# Fitting a minibinder to toxin YhaV

This site on toxin YhaV mixes greasy and charged side chains on neighbouring helices and loops. A binder must cover the oily surface while finding acceptable company for the charges.

The target sequence: MQRHGWVLLFHECIVEQLQKLHAAAGRAERNDPKGFERNANVKLFRALSQLILETVPSDPARDEYRQGNTLGPAYRHWRRAKVGRRFRLFFRYDSKAKTIVFAWVNDEQTLRSAGSKSDPYAMFEKMLERGNPPDDWDSLVAASRSDWSTQEKR

The starting minibinder, 87 residues long: FSDLLAQIYRLQKAVVALLRGPVVGNERLSEKAFAIFDATGALYERVEEDDAADLGEGERRRLRREYERAIGEIRRALRELQREVAQ

A model of the two together, with the target as the first chain:
């Protein structure tokens, strides 16, 4: 899919996360049909949808997405968008390919404690060091897809 | 305006479900889905902002009618898109 001239891809790591969030937002709606829009998961679903489908593709190069050396000096090319105080959406883009890859968002269990195992930046850095998501652009794209439904190829 | 916000969210959730997969690879259907997504986002923000405002009774009633009309238009566009996707 494309938005604002950018191809949007979703790495395998984030696909499952978005599906789980959609299910959680659905449970909140069923549990409180008249007040669910104030639920944290519903708010996160709306915020991530807006970031992924509009705000990031409108300009993925925004200075506010730069994280500097927070993932370590080898990973400065990774960007992140902040959602409130607690969530970070990690992505990369390539201007030559006009492609954005959304890779990962932290969950509530990785919140709180800068520099701890629960820290989103520490967690994502470890994921990168282990090669999932891959840091190599071609490998990252090869492990990504345009569709983020539950259905796999086969 | 909580009831309106809930209605707009349900429309946004439904169009996001199309954008997740069913319209992928179809440029024309994707453009329609993004237009609906943008409309739901913009309307949600307007309603949320006005819900927080200290508005007079007459102005609230006028805005509610305007918002209900906008919601109806988005709902019709979404239903039409859903039919096209099902074809």

Every structure and outcome here is computed, and nothing has been measured. Each mutant is built on the baseline, the best design so far, and compared with it. Replacements always refer to the binder.

## Helix 1 and its surroundings

Should we worry about what L19R/R20Q, in helix 1, does to binding? Yes, binding is predicted to be far worse. In the baseline, L19 grazes the target's M1, L53 and W148, while R20 lies against W148. The mutant has no reliable pose, so the replacements' effects cannot be separated.

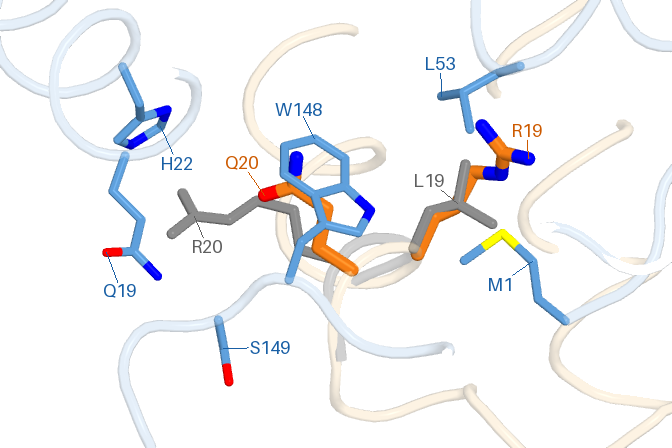
L19R/R20Q overlaid near target M1, H22, L53 and W148, with old side chains gray, new ones orange and target residues blue. In every panel, a dashed line is a polar contact in that particular model; the discussion ignores those that don't recur across predictions.

How would S2D/L19M/F34D, spanning helices 1 and 2, change engagement with the target? It weakens predicted engagement. D2 gives up serine's hydrogen bonds to target E37 and R38 and puts a like charge near E37. D34 forms a salt bridge with target R3 but loses phenylalanine's packing on M1 and L53. That bridge and M19's new packing on L53 apparently cannot compensate.

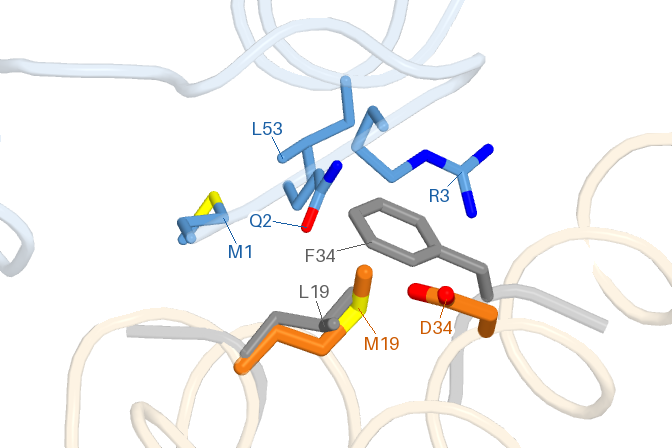
F34D and L19M beside target M1, R3 and L53.

Does K13E/L19M, in helix 1, gain or lose affinity? It loses a great deal of predicted affinity. K13 normally touches target H22 and F45 and pairs with E29. The mutant docks differently, with E13 beside target R86 and M19 lacking a steady partner. Repulsion between E13 and target E29 may disfavor the original pose.

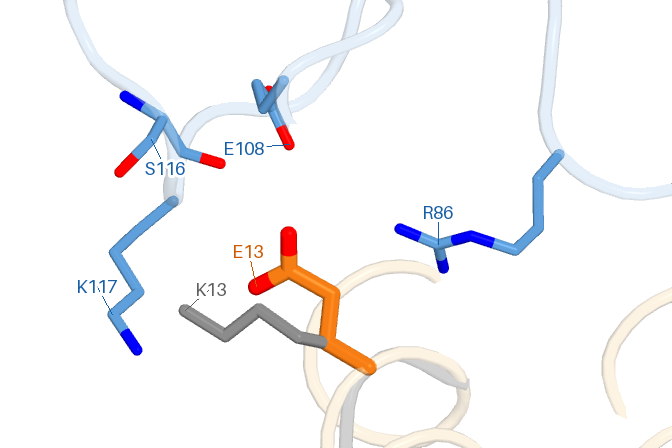
K13E overlaid near target R86 and E108.

Gain, loss or no change from Y9L, in helix 1? A predicted gain, and this becomes the baseline. Leucine keeps tyrosine's contacts with target F36, V42 and R46 and exchanges F45 for E37, while binder V16 now reaches target H22. This greasy patch may prefer a side chain without a hydroxyl.

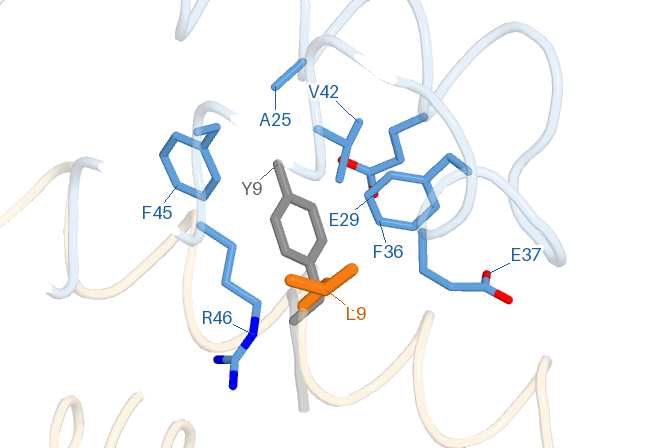
Y9L among target F36, E37, V42, F45 and R46.

## Helix 2 and the loops

Is F34Y/F37E/E45F, all in helix 2, expected to increase affinity? No, a large decrease is expected, and no dependable pose emerges. F34 ordinarily covers target M1, R3 and L53, F37 covers S49, Q50 and L53, and E45 only brushes R46. Adding polar groups around the target's L53 is a plausible cause.

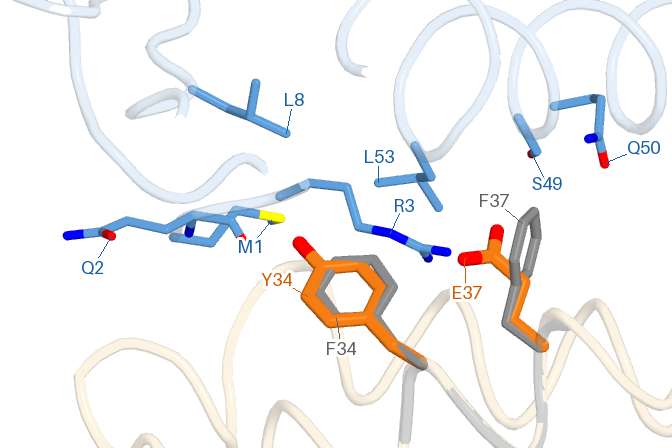
F34Y and F37E overlaid near target M1, R3, Q50 and L53.

Is the interaction likely to be reinforced by A35R/E45Q/L55Q? No, it is predicted to be badly undermined, with no trustworthy pose. A35 in helix 2 and L55 in a loop have no steady target partners, and E45 is marginal, so the contacts do not explain this result.

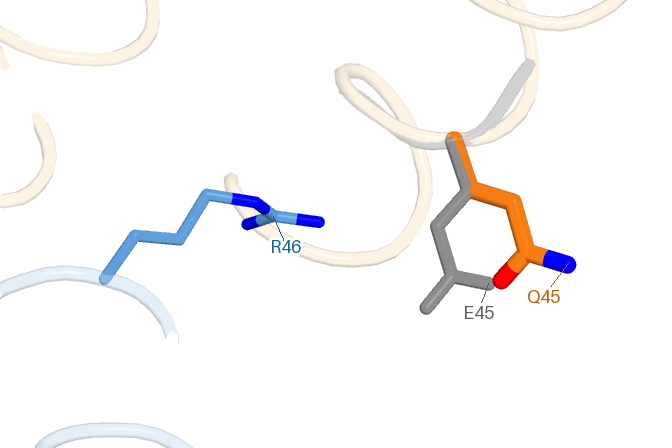
E45Q overlaid near target R46.

Is L5M/V24A any cause for concern? Yes, predicted binding falls sharply and the pose becomes uncertain. In the baseline, helix 1's L5 rests on target E37, and the loop residue V24 on S146 and D147. Flexible methionine or small alanine might loosen these contacts, but neither is tested alone.

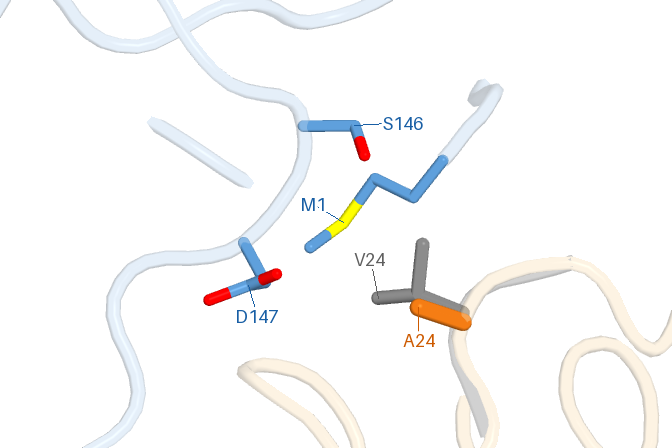
V24A overlaid near target M1, S146 and D147.

What would F34Y alone do to engagement? It greatly weakens predicted engagement, leaving no reliable pose. Tyrosine adds only a hydroxyl, which suggests that the space among target M1, R3 and L53 cannot accommodate its length or polarity. This replacement could by itself account for the loss with F34Y/F37E/E45F.

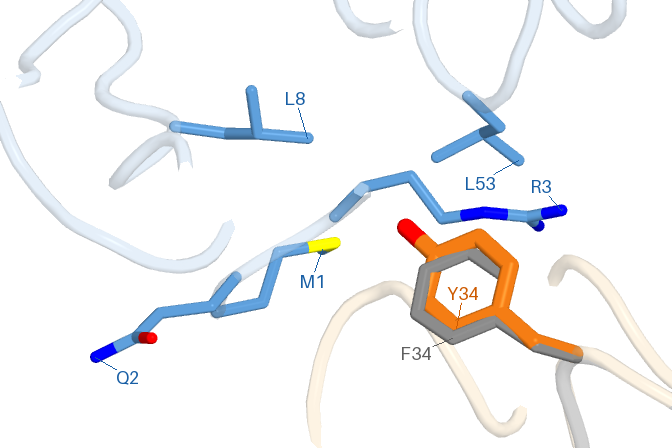
F34Y overlaid near target M1, R3 and L53.

## The middle of the interface

Does L9F/R20W/F37Y, across helices 1 and 2, gain or lose affinity? Neither: predicted affinity is about the same, so the baseline stays. F9 spreads onto target A25, E29 and F45. W20 loses arginine's hydrogen bond to target H22 but still packs on H22 and W148, and Y37 adds hydrogen bonding to Q50. Meanwhile, binder K13 loses its salt bridge to target E29, so gains and losses may cancel.

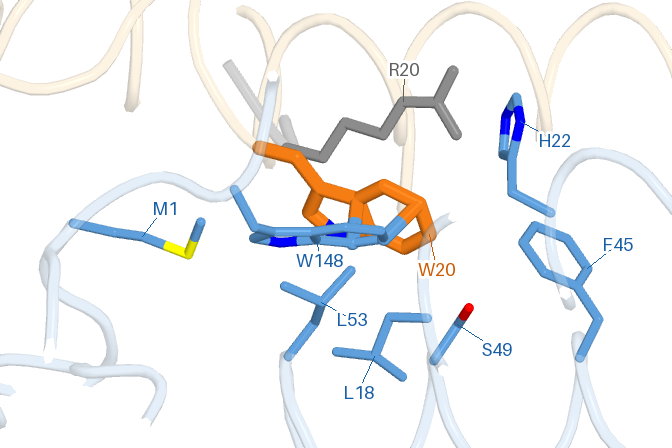
R20W beside target H22, F45 and W148.

Gain, loss or no change from L9R/F34Y? A large predicted loss. The binder shifts: R9 leaves the target's F36 patch and only grazes E64, while Y34 lands on G68 and R76. Arginine probably suits that oily patch poorly, but F34Y is already damaging on its own.

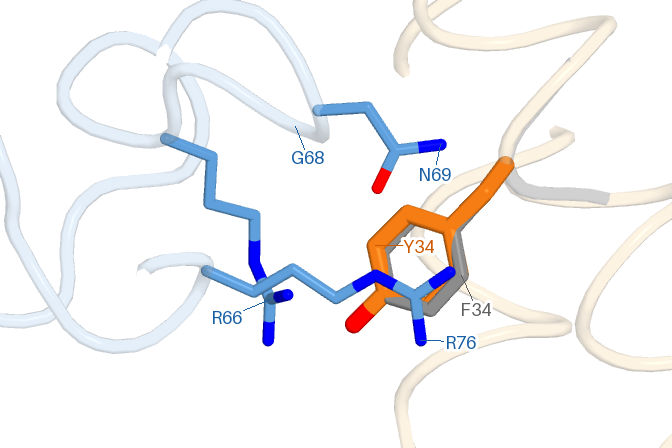
F34Y overlaid near target G68 and R76.

Should we expect Q12E/K13I, in helix 1, to raise affinity? Yes, an increase is expected, and both replacements join the baseline. E12 turns glutamine's hydrogen bond with target R46 into a salt bridge and also hydrogen-bonds to Q50. I13 gives up the bridge to target E29, keeps packing on A25 and F45, and gains a hydrogen bond from its backbone to H22. Both fit their neighbours chemically, though their contributions cannot be separated.

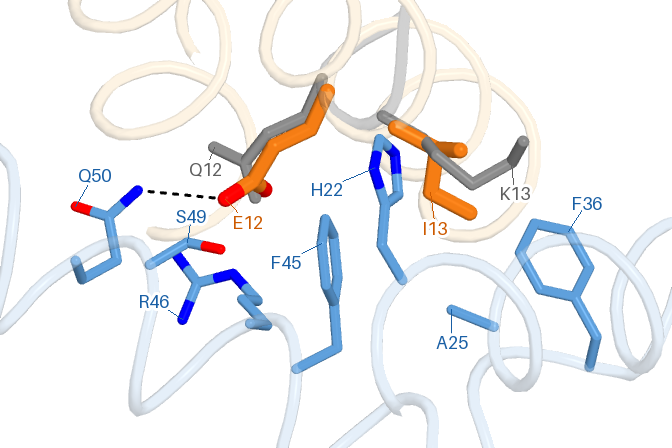
Q12E and K13I beside target H22, A25, F45, R46 and Q50.

## The edges of the interface

Is R20L, in helix 1, likely to reinforce the interaction? No, the predicted interaction is weaker. Leucine retains packing and a backbone hydrogen bond with target W148 but loses arginine's contacts with Q19, H22, S149 and T150. Reach may matter more than charge here, since tryptophan also touches H22 and was tolerated in a combined mutant.

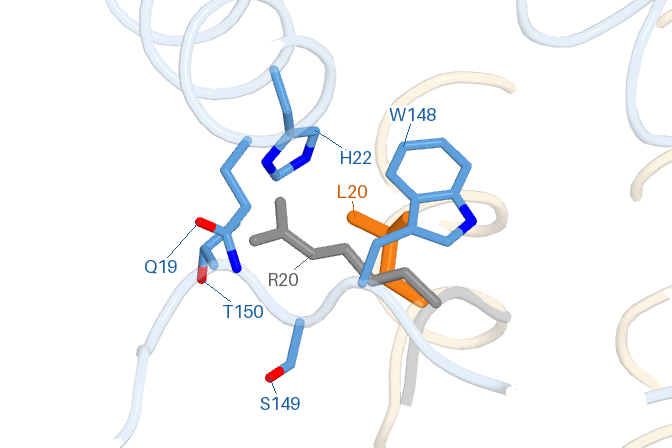
R20L beside target Q19, H22, W148, S149 and T150.

Need we worry about L5Y/G41N/A86R, with a replacement in each helix? No, it should enhance binding, and it becomes the baseline. Y5 rests on target E37 as leucine did, and position 86 still has no steady contact. Where glycine only skimmed target R46 and Q50, N41 packs against Q50 and hydrogen-bonds to it, while binder E12 lets go of Q50. The new amide is a plausible contributor, but no mutant isolates it.

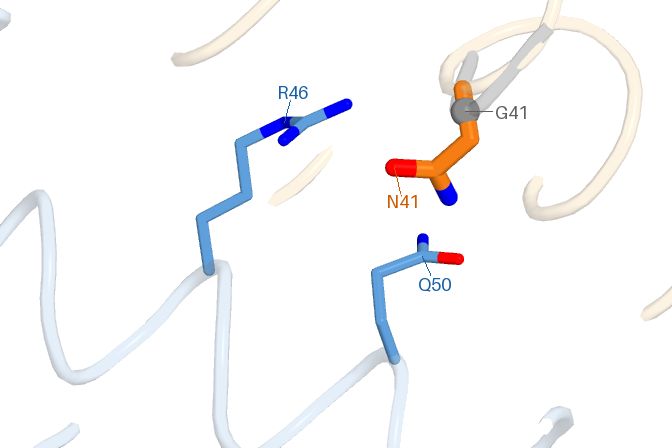
G41N beside target R46 and Q50.

How would V16N/R20I, in helix 1, alter engagement? It severely weakens predicted engagement. N16 loses valine's contact with target H22 and sets a polar amide against F45. I20 keeps backbone hydrogen bonds to target W148 and S149 but also loses H22, and binder I13 slips off F45. Poorer coverage of these target rings is a likely explanation.

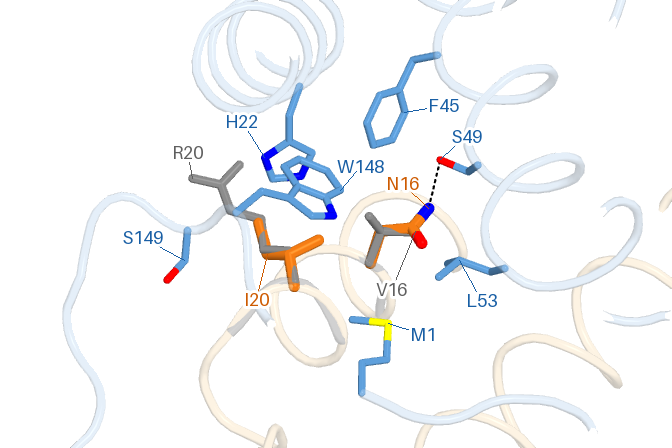
V16N and R20I beside target H22, F45, W148 and S149.

Does F34L/Y44M, in helix 2, gain or lose affinity? It loses much predicted affinity. L34 still touches target M1 and R3 but no longer L53, and M44 packs on target R46 as tyrosine did. Binder L19 moves onto target M1 and L53, while binder A6 loses K34 and F36. Removing either aromatic ring could be responsible.

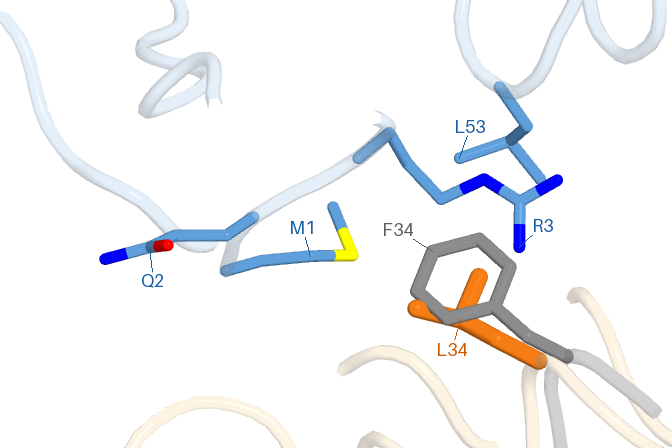
F34L beside target M1, R3 and L53.

## What YhaV asks of a binder

The best design carries L5Y/Y9L/Q12E/K13I/G41N/A86R. Its modelled interface is confident, and it is predicted to bind far better than the start.

Its sequence: FSDLYAQILRLEIAVVALLRGPVVGNERLSEKAFAIFDATNALYERVEEDDAADLGEGERRRLRREYERAIGEIRRALRELQREVRQ

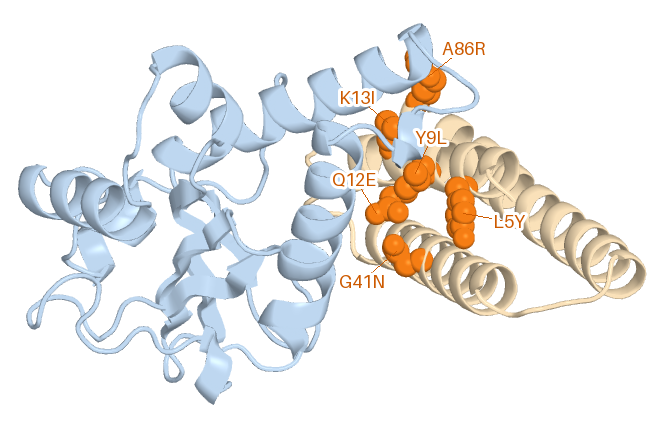
The final complex, with the target pale blue, the binder pale orange and side chains that differ from the start as orange spheres.

On binder helix 1, the predictions favor nonpolar side chains at 9, 13 and 16, covering target F36, A25, F45 and H22. Charges flank them, with R10 paired to target E29 and E12 to R46. Position 20 appears to need a long side chain spanning target H22 and W148.

On helix 2, they favor phenylalanine at 34, against target M1, R3 and L53; every mutant replacing it fares worse. The best design also has aromatic rings at 37 and 44, D38 paired with target R3, and a small amide at 41 facing Q50.

The predictions argue against even an added hydroxyl at 34, and against a shorter side chain at 20. With less certainty, because these come from combined replacements, they also disfavor acids near target E29 or E37 and charged or polar groups at binder positions 9 and 16.